# Fitting a nanobody to thioredoxin

The target is a bacterial thioredoxin, a small protein that reduces disulfide bonds. The site comprises the tryptophan and proline around its catalytic cysteines, together with neighbouring loops.

Target sequence: MATIDVTDSTFEATVLKSDKPVLVDFWADWCGPCKQLSPVVEELSDKYEGQMVFAKIDTNANTATPMNYQVMALPTLLVFKDGQVVNQITGATTKAKLVQAIEGSL

Starting nanobody: QVQLVESGGGLVQAGGSLRLSCAASGFTFSDSVFHWYRQAPGKEREWVAAILWDDGSTHYADSVKGRFTISRDNAKNTVYLQMNSLKPEDTAVYYCNVWRLIGGLYFEMYWGQGTQVTVSS

The predicted pose of the binder on its target:
């Protein structure tokens, strides 16, 4: 399990200033599709350890970051590289589509 | 189209009460999660309370627990925020917010326009 929790206050240091690409999982505890996606994200966080940072942010507790990046759907996965969003996946998705997005962002 | 219209804001003395309403329309409410948020001048918007439409379960920020109550009226498609024991630090624009489940696959989020609450000392 290699995902790390980020907050509005730690987002810049962990995500924007990372020297590796970062996949950010936007979620909430009431979100059934988010809970279904979580095991897949955890599996991929192990597979790509050392190549990509995997972060998650609770959208109930942290409102500034979702607003700043116009995250208006859950689940949403944003991939950051050099401080910029380079990919976005919204809603239910497959492991194959996630791998495709990750590989395209490395 | 989804509409959320807040009302019930105003000026109130510290220690007083207000009841905010959020009238919702333009979607089917099952599996929806309604929230109240607030934003004071110069501050980030902060979460206040949530209610799940289907089972009515409720959640609150620590700063308002015991003072605020979120509720719903299924017949009127309206969510309420009963605010008791108001303090000057509760002064803010209060926003209704909903997450709708779309096709069992994902949630989409919508904001209301907000209603001003001012608590004078």
């Amino acid at each position: 399990m290699a995902t790390i929790d980020v907050t509005d206050s730690t987002f810049e240091a962990t995500v924007l200033k990372s020297d590796k690409p970062v996949l950010v999982d936007f979620w909430a505890d009431w979100c059934g599709p988010c809970k279904q996606l979580s095991p897949v994200v955890e599996e991929l966080s192990d597979k790509y350890e050392g190549q990509m940072v995997f972060a998650k942010i609770d959208t109930n507790a942290n409102t500034a970051t979702p607003m700043n990046y116009q995250v208006m759907a859950l689940p949403t996965l944003l991939v950051f590289k050099d401080g910029q969003v380079v990919n976005q996946i919204t809603g239910a998705t497959t492991k194959a589509k996630l791998v495709q997005a990750i590989e395209g962002s490395l | 189209q989804v509409q959320l219209v807040e009302s019930g804001g105003g000026l109130v003395q510290a220690g007083g009460s207000l009841r905010l309403s959020c009238a919702a329309s333009g979607f089917t409410f099952s599996d929806s999660v309604f929230h109240w948020y607030r934003q004071a001048p110069g501050k980030e918007r902060e979460w206040v309370a949530a209610i799940l439409w289907d089972d009515g379960s409720t959640h609150y920020a620590d700063s308002v627990k015991g003072r605020f109550t979120i509720s719903r009226d299924n017949a009127k498609n309206t969510v309420y925020l009963q605010m008791n024991s108001l303090k000057p630090e509760d002064t803010a624009v209060y926003y209704c917010n909903v997450w709708r489940l779309i096709g069992g696959l994902y949630f989409e989020m919508y904001w209301g326009q907000g209603t001003q609450v001012t608590v004078s000392s």

Numbering is sequential along each chain and follows no antibody scheme. Every structure and outcome here is a computer prediction, with nothing measured.

At the start, the binder's CDR3 loop supplies most contacts. Its Trp99 lies against target Trp30, Met72, Ala73 and Leu74. Its Phe107 meets target Trp30, Cys31 and Pro33 and forms a backbone hydrogen bond with Leu74.

## 1. Gly104 to Phe, Leu105 to Tyr

What do two more aromatic rings in CDR3 do?

Result: The modelled interface deteriorates, and the starting design remains the incumbent, the best so far. Tyr105 trades packing on target Ala92 for a backbone hydrogen bond, while Phe104, like the glycine, only grazes target Pro33. Contacts also appear elsewhere, leaving the decline unexplained.

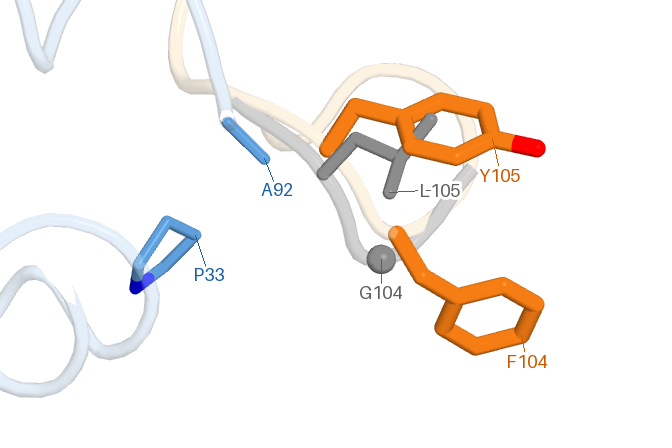
Gly104 to Phe and Leu105 to Tyr, with old side chains gray, new ones orange, and target Pro33 and Ala92 blue. Only one of the repeated predictions is pictured each time, with dashes for its possible hydrogen bonds; the description keeps to bonds found in a majority of the models.

## 2. Val33 to Tyr, Trp99 to Val

What if CDR1 gains a ring while CDR3 gives one up?

Result: The modelled interface deteriorates sharply. In the incumbent, both residues touch target Trp30, and Trp99 also spans target Met72 to Leu74. The variant cannot be placed reliably. Lost tryptophan surface or crowding by tyrosine could be responsible.

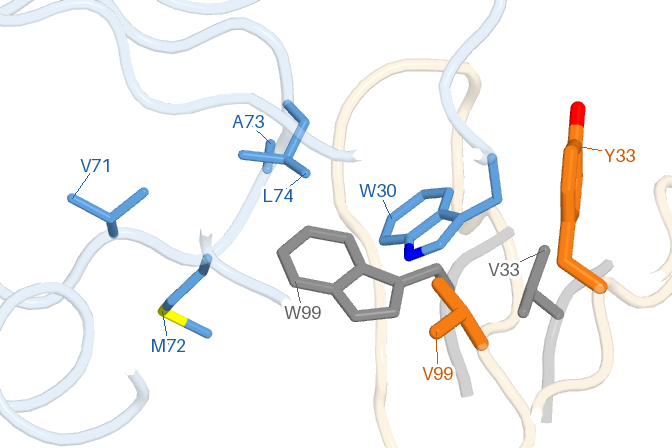
Val33 to Tyr and Trp99 to Val beside target Trp30, Met72 and Leu74.

## 3. Leu52 to Asn, Phe107 to Arg

How do polar replacements for two hydrophobic residues fare?

Result: The modelled interface improves greatly, and this variant becomes the incumbent. Position 52 in CDR2 has no lasting contact either way. Arg107 only brushes target Met72 and Ala73, but the pose shifts: binder Tyr106 inherits the phenylalanine's contacts, and binder Glu108 bonds to the backbone of target Met72.

Binder His59 gains a hydrogen bond to target Asp29 and binder Trp47 reaches target Asn60, while some packing on target Thr63, Met67 and Ala92 disappears. The rearrangement plausibly explains the gain, though neither swap is tested alone.

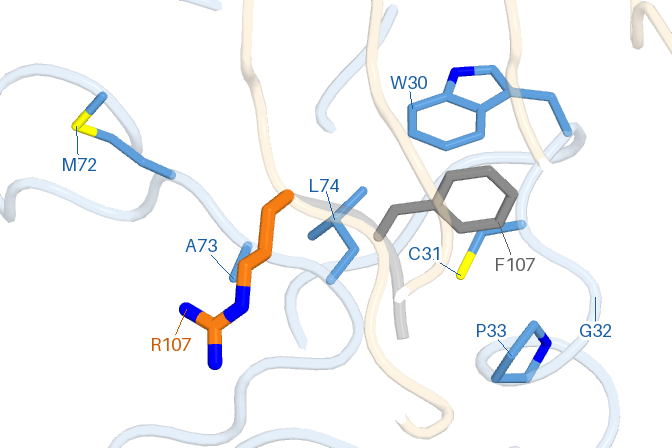
Phe107 to Arg near target Trp30, Pro33, Met72 and Ala73.

## 4. Leu105 to Lys, Glu108 to Lys

What follows from making CDR3 more positive?

Result: A steep deterioration of the modelled interface. Leu105 had nestled against target Ala73, Leu74, Pro75, Thr90 and Gly91, an uncharged patch that may suit lysine poorly. The binder now docks differently, Lys105 making a backbone bond with target Asp5 and Lys108 leaving target Met72 for a salt bridge with Glu42.

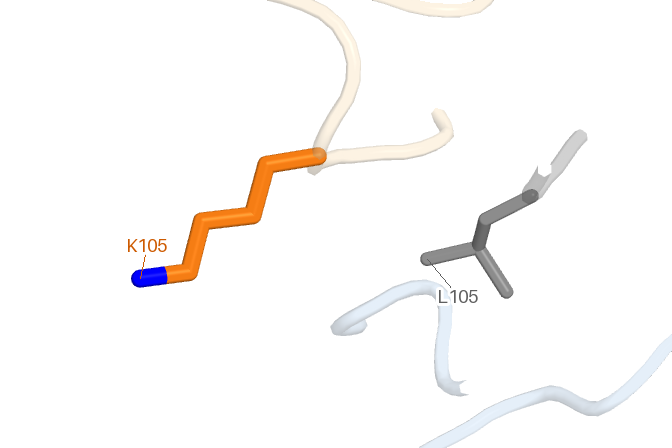
Leu105 to Lys, with the old binder laid onto the new pose and no target residue near enough to draw.

## 5. His35 to Tyr, Ala50 to Val

How does the design respond to larger side chains in CDR1 and CDR2?

Result: The modelled interface deteriorates severely. Both original residues rest against target Trp30, and no dependable pose emerges after the swaps. Space around that ring may be too tight for the extra bulk.

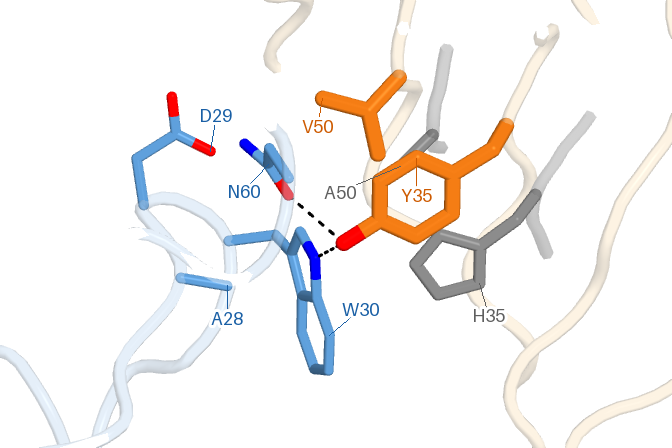
His35 to Tyr and Ala50 to Val around target Asp29, Trp30 and Asn60.

## 6. Ala50 to Thr, Tyr106 to Asp

What about a hydroxyl in CDR2 and an acid in CDR3?

Result: The modelled interface again deteriorates greatly, and the pose is uncertain. Ala50 had touched target Trp30, while Tyr106 covered target Trp30, Cys31 and Pro33. A short, charged aspartate seems ill suited to that nonpolar surface, though threonine may contribute.

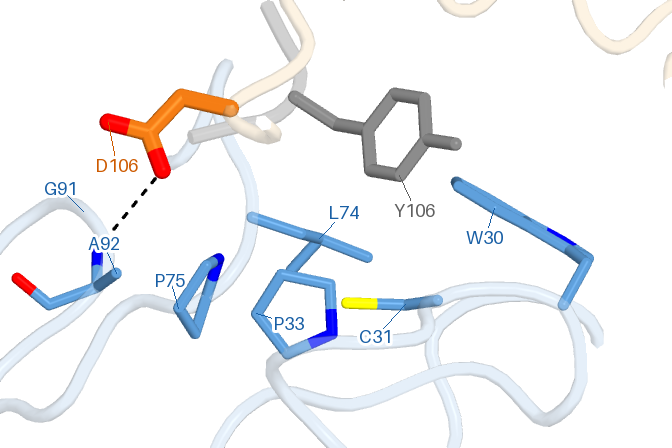
Tyr106 to Asp facing target Trp30, Cys31, Pro33 and Leu74.

## 7. Val33 to Arg, Tyr106 to Asn

Suppose position 106 takes a neutral amide and position 33 a positive charge: what then?

Result: Deterioration of the modelled interface is large, with no trustworthy placement. Both swaps put strongly polar groups where side chains had lain against target Trp30, so either could undo its burial.

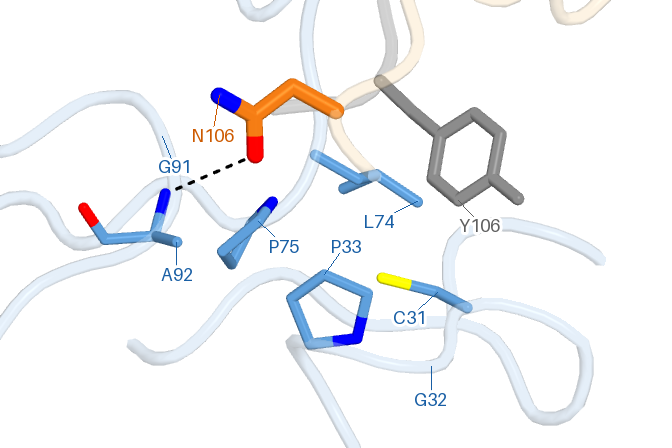
Tyr106 to Asn near target Cys31, Pro33 and Leu74.

## 8. Ala50 to Gly, Tyr106 to Asp

How does the aspartate fare when position 50 shrinks?

Result: The modelled interface deteriorates heavily here too, without a settled pose. Glycine removes the methyl group that met target Trp30. The loss of Tyr106 is shared with the previous two variants, making it the likeliest cause, though it is not isolated.

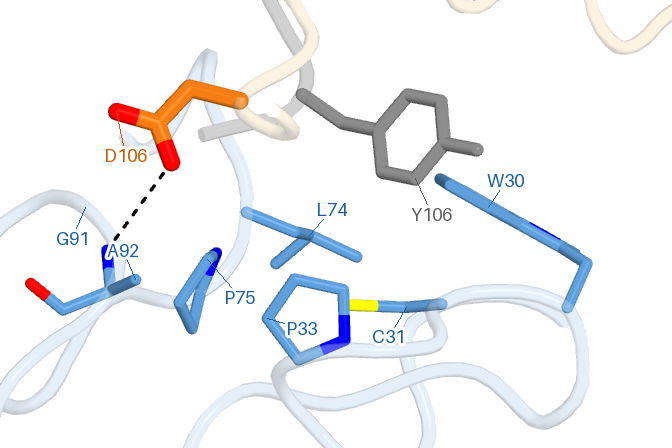
Tyr106 to Asp alongside target Trp30, Pro33 and Leu74.

## 9. Asp55 to Thr, Glu108 to Asn

What happens when two acids become neutral?

Result: The modelled interface improves, and both swaps join the incumbent. Asn108 keeps the backbone hydrogen bond with target Met72 and adds packing against it. Position 55 has no persistent contact before or after. The closer fit may help, as may the reduced negative charge.

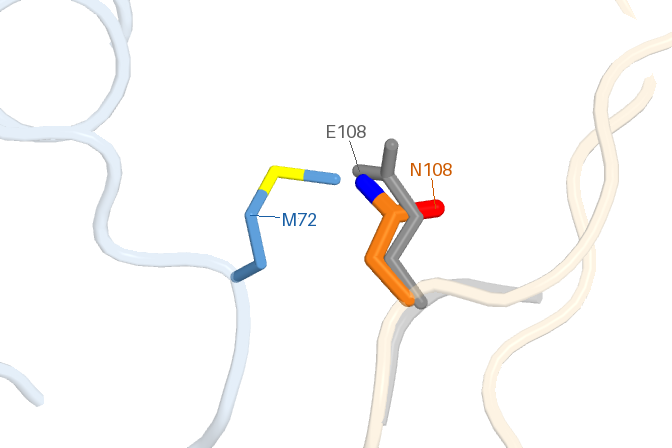
Glu108 to Asn beside target Met72.

## 10. Leu105 to Phe, Tyr106 to Arg

What does a ring at 105 do with an arginine next door?

Result: The modelled interface deteriorates drastically, and the binder's placement becomes unreliable. Arginine may be a poor substitute for tyrosine against target Trp30 and Pro33, or phenylalanine may fit awkwardly into leucine's place by target Pro75.

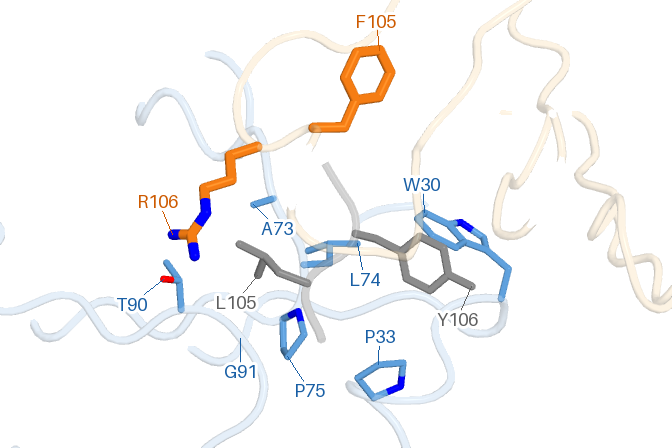
Leu105 to Phe and Tyr106 to Arg, laid onto the earlier pose, near target Trp30, Pro33 and Pro75.

## 11. Gly104 to Glu, Tyr106 to Ala

What if position 104 grows while 106 shrinks?

Result: The modelled interface deteriorates greatly. Glu104 gains packing and a backbone bond with target Ala92. Ala106 retains target Trp30 and the Leu74 backbone bond but loses Cys31 and Pro33, while binder Leu105 slips off target Leu74 and Thr90. Backbone bonds apparently cannot make up for lost side-chain coverage.

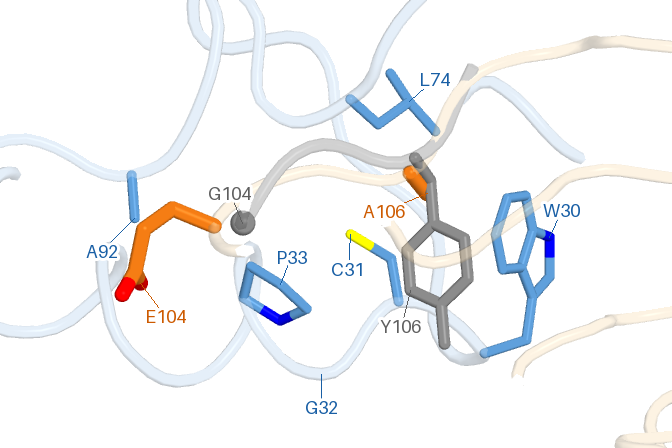
Gly104 to Glu and Tyr106 to Ala among target Trp30, Pro33, Leu74 and Ala92.

## 12. Ser57 to Asp, Leu105 to Ala

Where do an added acid and a trimmed leucine lead?

Result: To an improved modelled interface and a new incumbent. Ala105 only skims the patch leucine covered, but binder Gly104 gains a backbone hydrogen bond with target Ala92. Perhaps the smaller side chain lets the loop settle. Position 57 makes no stable contact either way, yet its contribution cannot be excluded.

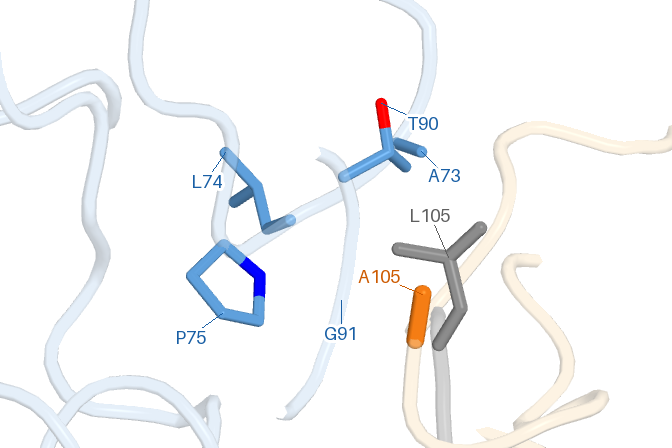
Leu105 to Ala by target Ala73, Leu74, Pro75, Thr90 and Gly91.

## 13. His59 to Arg, Trp99 to Asp

What comes of placing charges at two contact positions?

Result: The modelled interface deteriorates. Arg59 forms a salt bridge with target Asp29 but also approaches the like-charged target Lys35. Asp99 still touches target Trp30 but gives up Met72, Ala73 and Leu74. Repulsion or lost packing may outweigh the bridge.

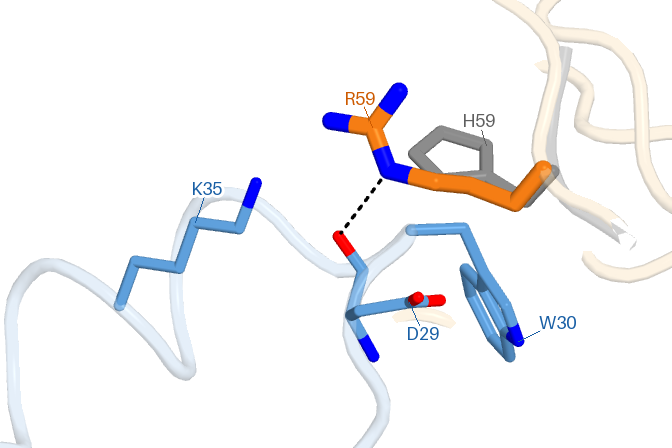
His59 to Arg near target Asp29, Trp30 and Lys35.

## 14. His59 to Tyr, Tyr106 to His

What if histidine and tyrosine trade places?

Result: The modelled interface is essentially unchanged, so the incumbent stays. Tyr59 lies against target Asp29 and Trp30 without the former hydrogen bond. His106 preserves the tyrosine's contacts, suggesting that another flat ring can serve there.

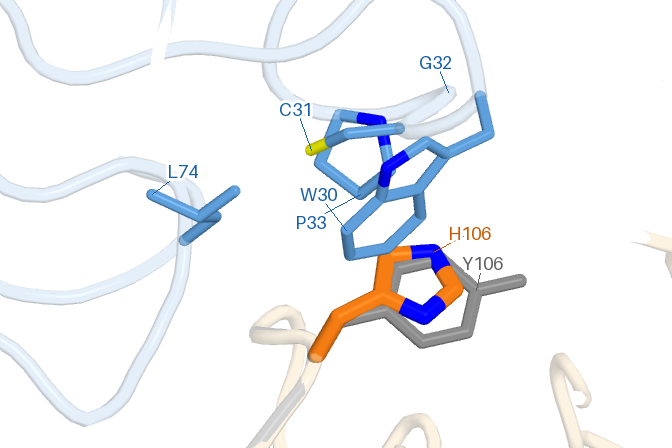
Tyr106 to His against target Trp30, Cys31, Pro33 and Leu74.

## 15. Ala50 to Met, Trp99 to Phe

How does a longer side chain at 50 combine with a smaller ring at 99?

Result: The modelled interface deteriorates steeply. Both still touch target Trp30, but Phe99 no longer reaches target Met72, Ala73 or Leu74. Binder His59 loses its packing, possibly displaced by methionine. A regained contact between binder Tyr37 and target Thr63 does not compensate.

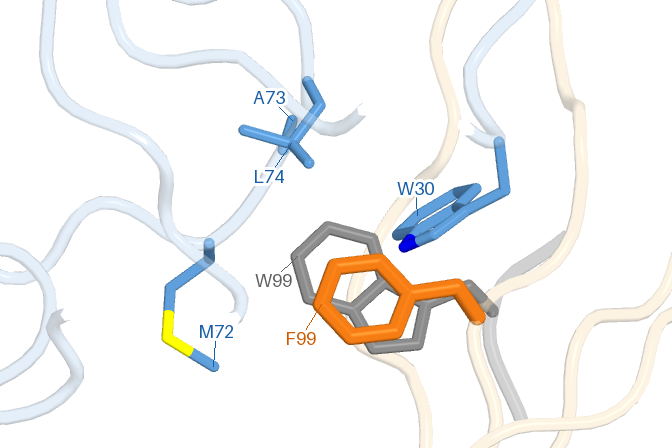
Trp99 to Phe with target Trp30, Met72, Ala73 and Leu74.

## 16. Tyr106 to Ile, Arg107 to Trp

What happens if the aromatic side chain sits at 107 again?

Result: A large deterioration of the modelled interface follows. Trp107 takes over target Trp30, Cys31 and the Leu74 backbone bond, while Ile106 moves to target Ala73, Thr90 and Gly91. Binder His59 loses its hydrogen bond and Asn108 its packing. The loop seems to slide back toward its starting alignment.

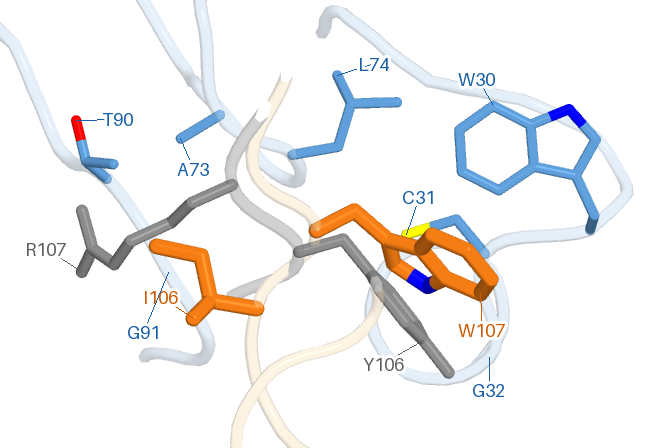
Tyr106 to Ile and Arg107 to Trp near target Trp30, Cys31, Leu74 and Thr90.

## 17. His35 to Val, Asn108 to Trp

What is the effect of less bulk at 35 and more at 108?

Result: The modelled interface deteriorates. Val35 still meets target Trp30, and Trp108 keeps the packing and backbone bond with target Met72. Binder His59 loses its hydrogen bond to target Asp29, but variant 14 tolerates that loss, so the contacts give no clear explanation.

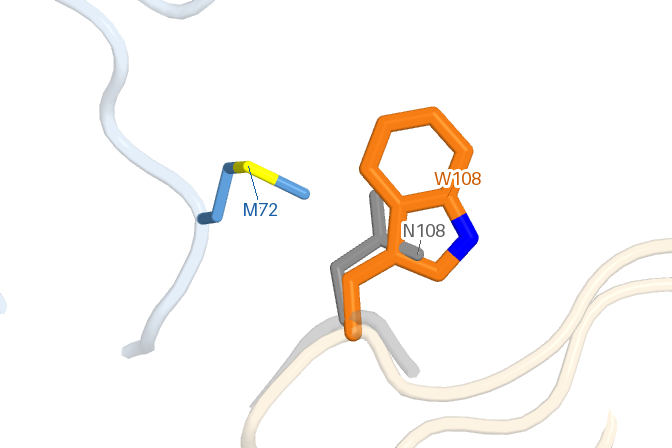
Asn108 to Trp beside target Met72.

## 18. Val33 to Thr, Asn108 to Asp

What if shapes stay similar while polarity rises?

Result: The modelled interface holds about level, and the incumbent is kept. Thr33 still rests on target Trp30, and Asp108 maintains the packing and backbone bond with target Met72. Shape may matter more than polarity for these swaps.

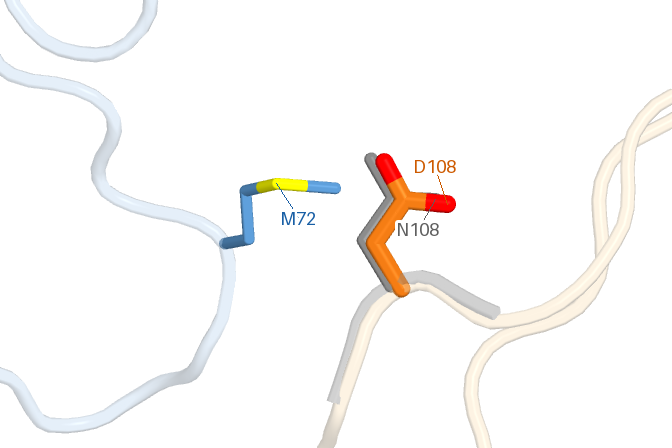
Asn108 to Asp next to target Met72.

## The overall best design

Variant 12 is the best, with predicted binding far better than the start. It carries Leu52 to Asn, Asp55 to Thr, Ser57 to Asp, Leu105 to Ala, Phe107 to Arg and Glu108 to Asn.

Final sequence: QVQLVESGGGLVQAGGSLRLSCAASGFTFSDSVFHWYRQAPGKEREWVAAINWDTGDTHYADSVKGRFTISRDNAKNTVYLQMNSLKPEDTAVYYCNVWRLIGGAYRNMYWGQGTQVTVSS

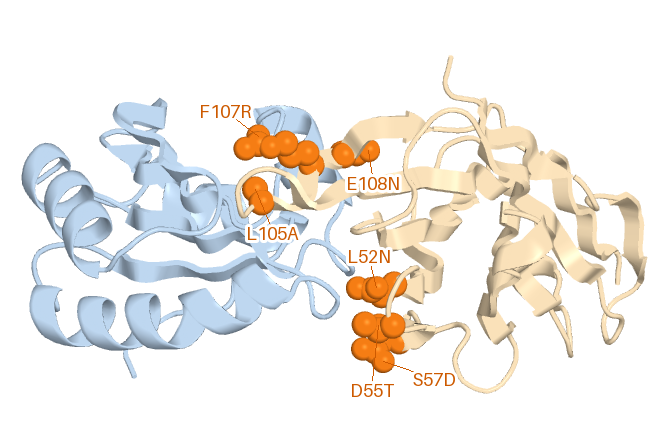
The final complex, with target pale blue, binder pale orange and side chains that differ from the start as orange spheres.

## What this target wants

The predictions favor enclosing target Trp30 with binder Val33, His35, Trp47, Ala50, His59, Trp99 and Tyr106. They prefer a compact residue at 33, alanine at 50, tryptophan's reach at 99, and flat rings such as histidine or tyrosine at 59 and 106.

They also favor backbone hydrogen bonds from binder 104, 106 and 108 to target Ala92, Leu74 and Met72 respectively, with alanine at 105, arginine at 107 and asparagine or aspartate at 108.

Because the swaps come in pairs, individual preferences remain inferences. The predictions argue against crowding target Trp30, shrinking binder Trp99, removing the ring at 106, or putting lysines at both 105 and 108.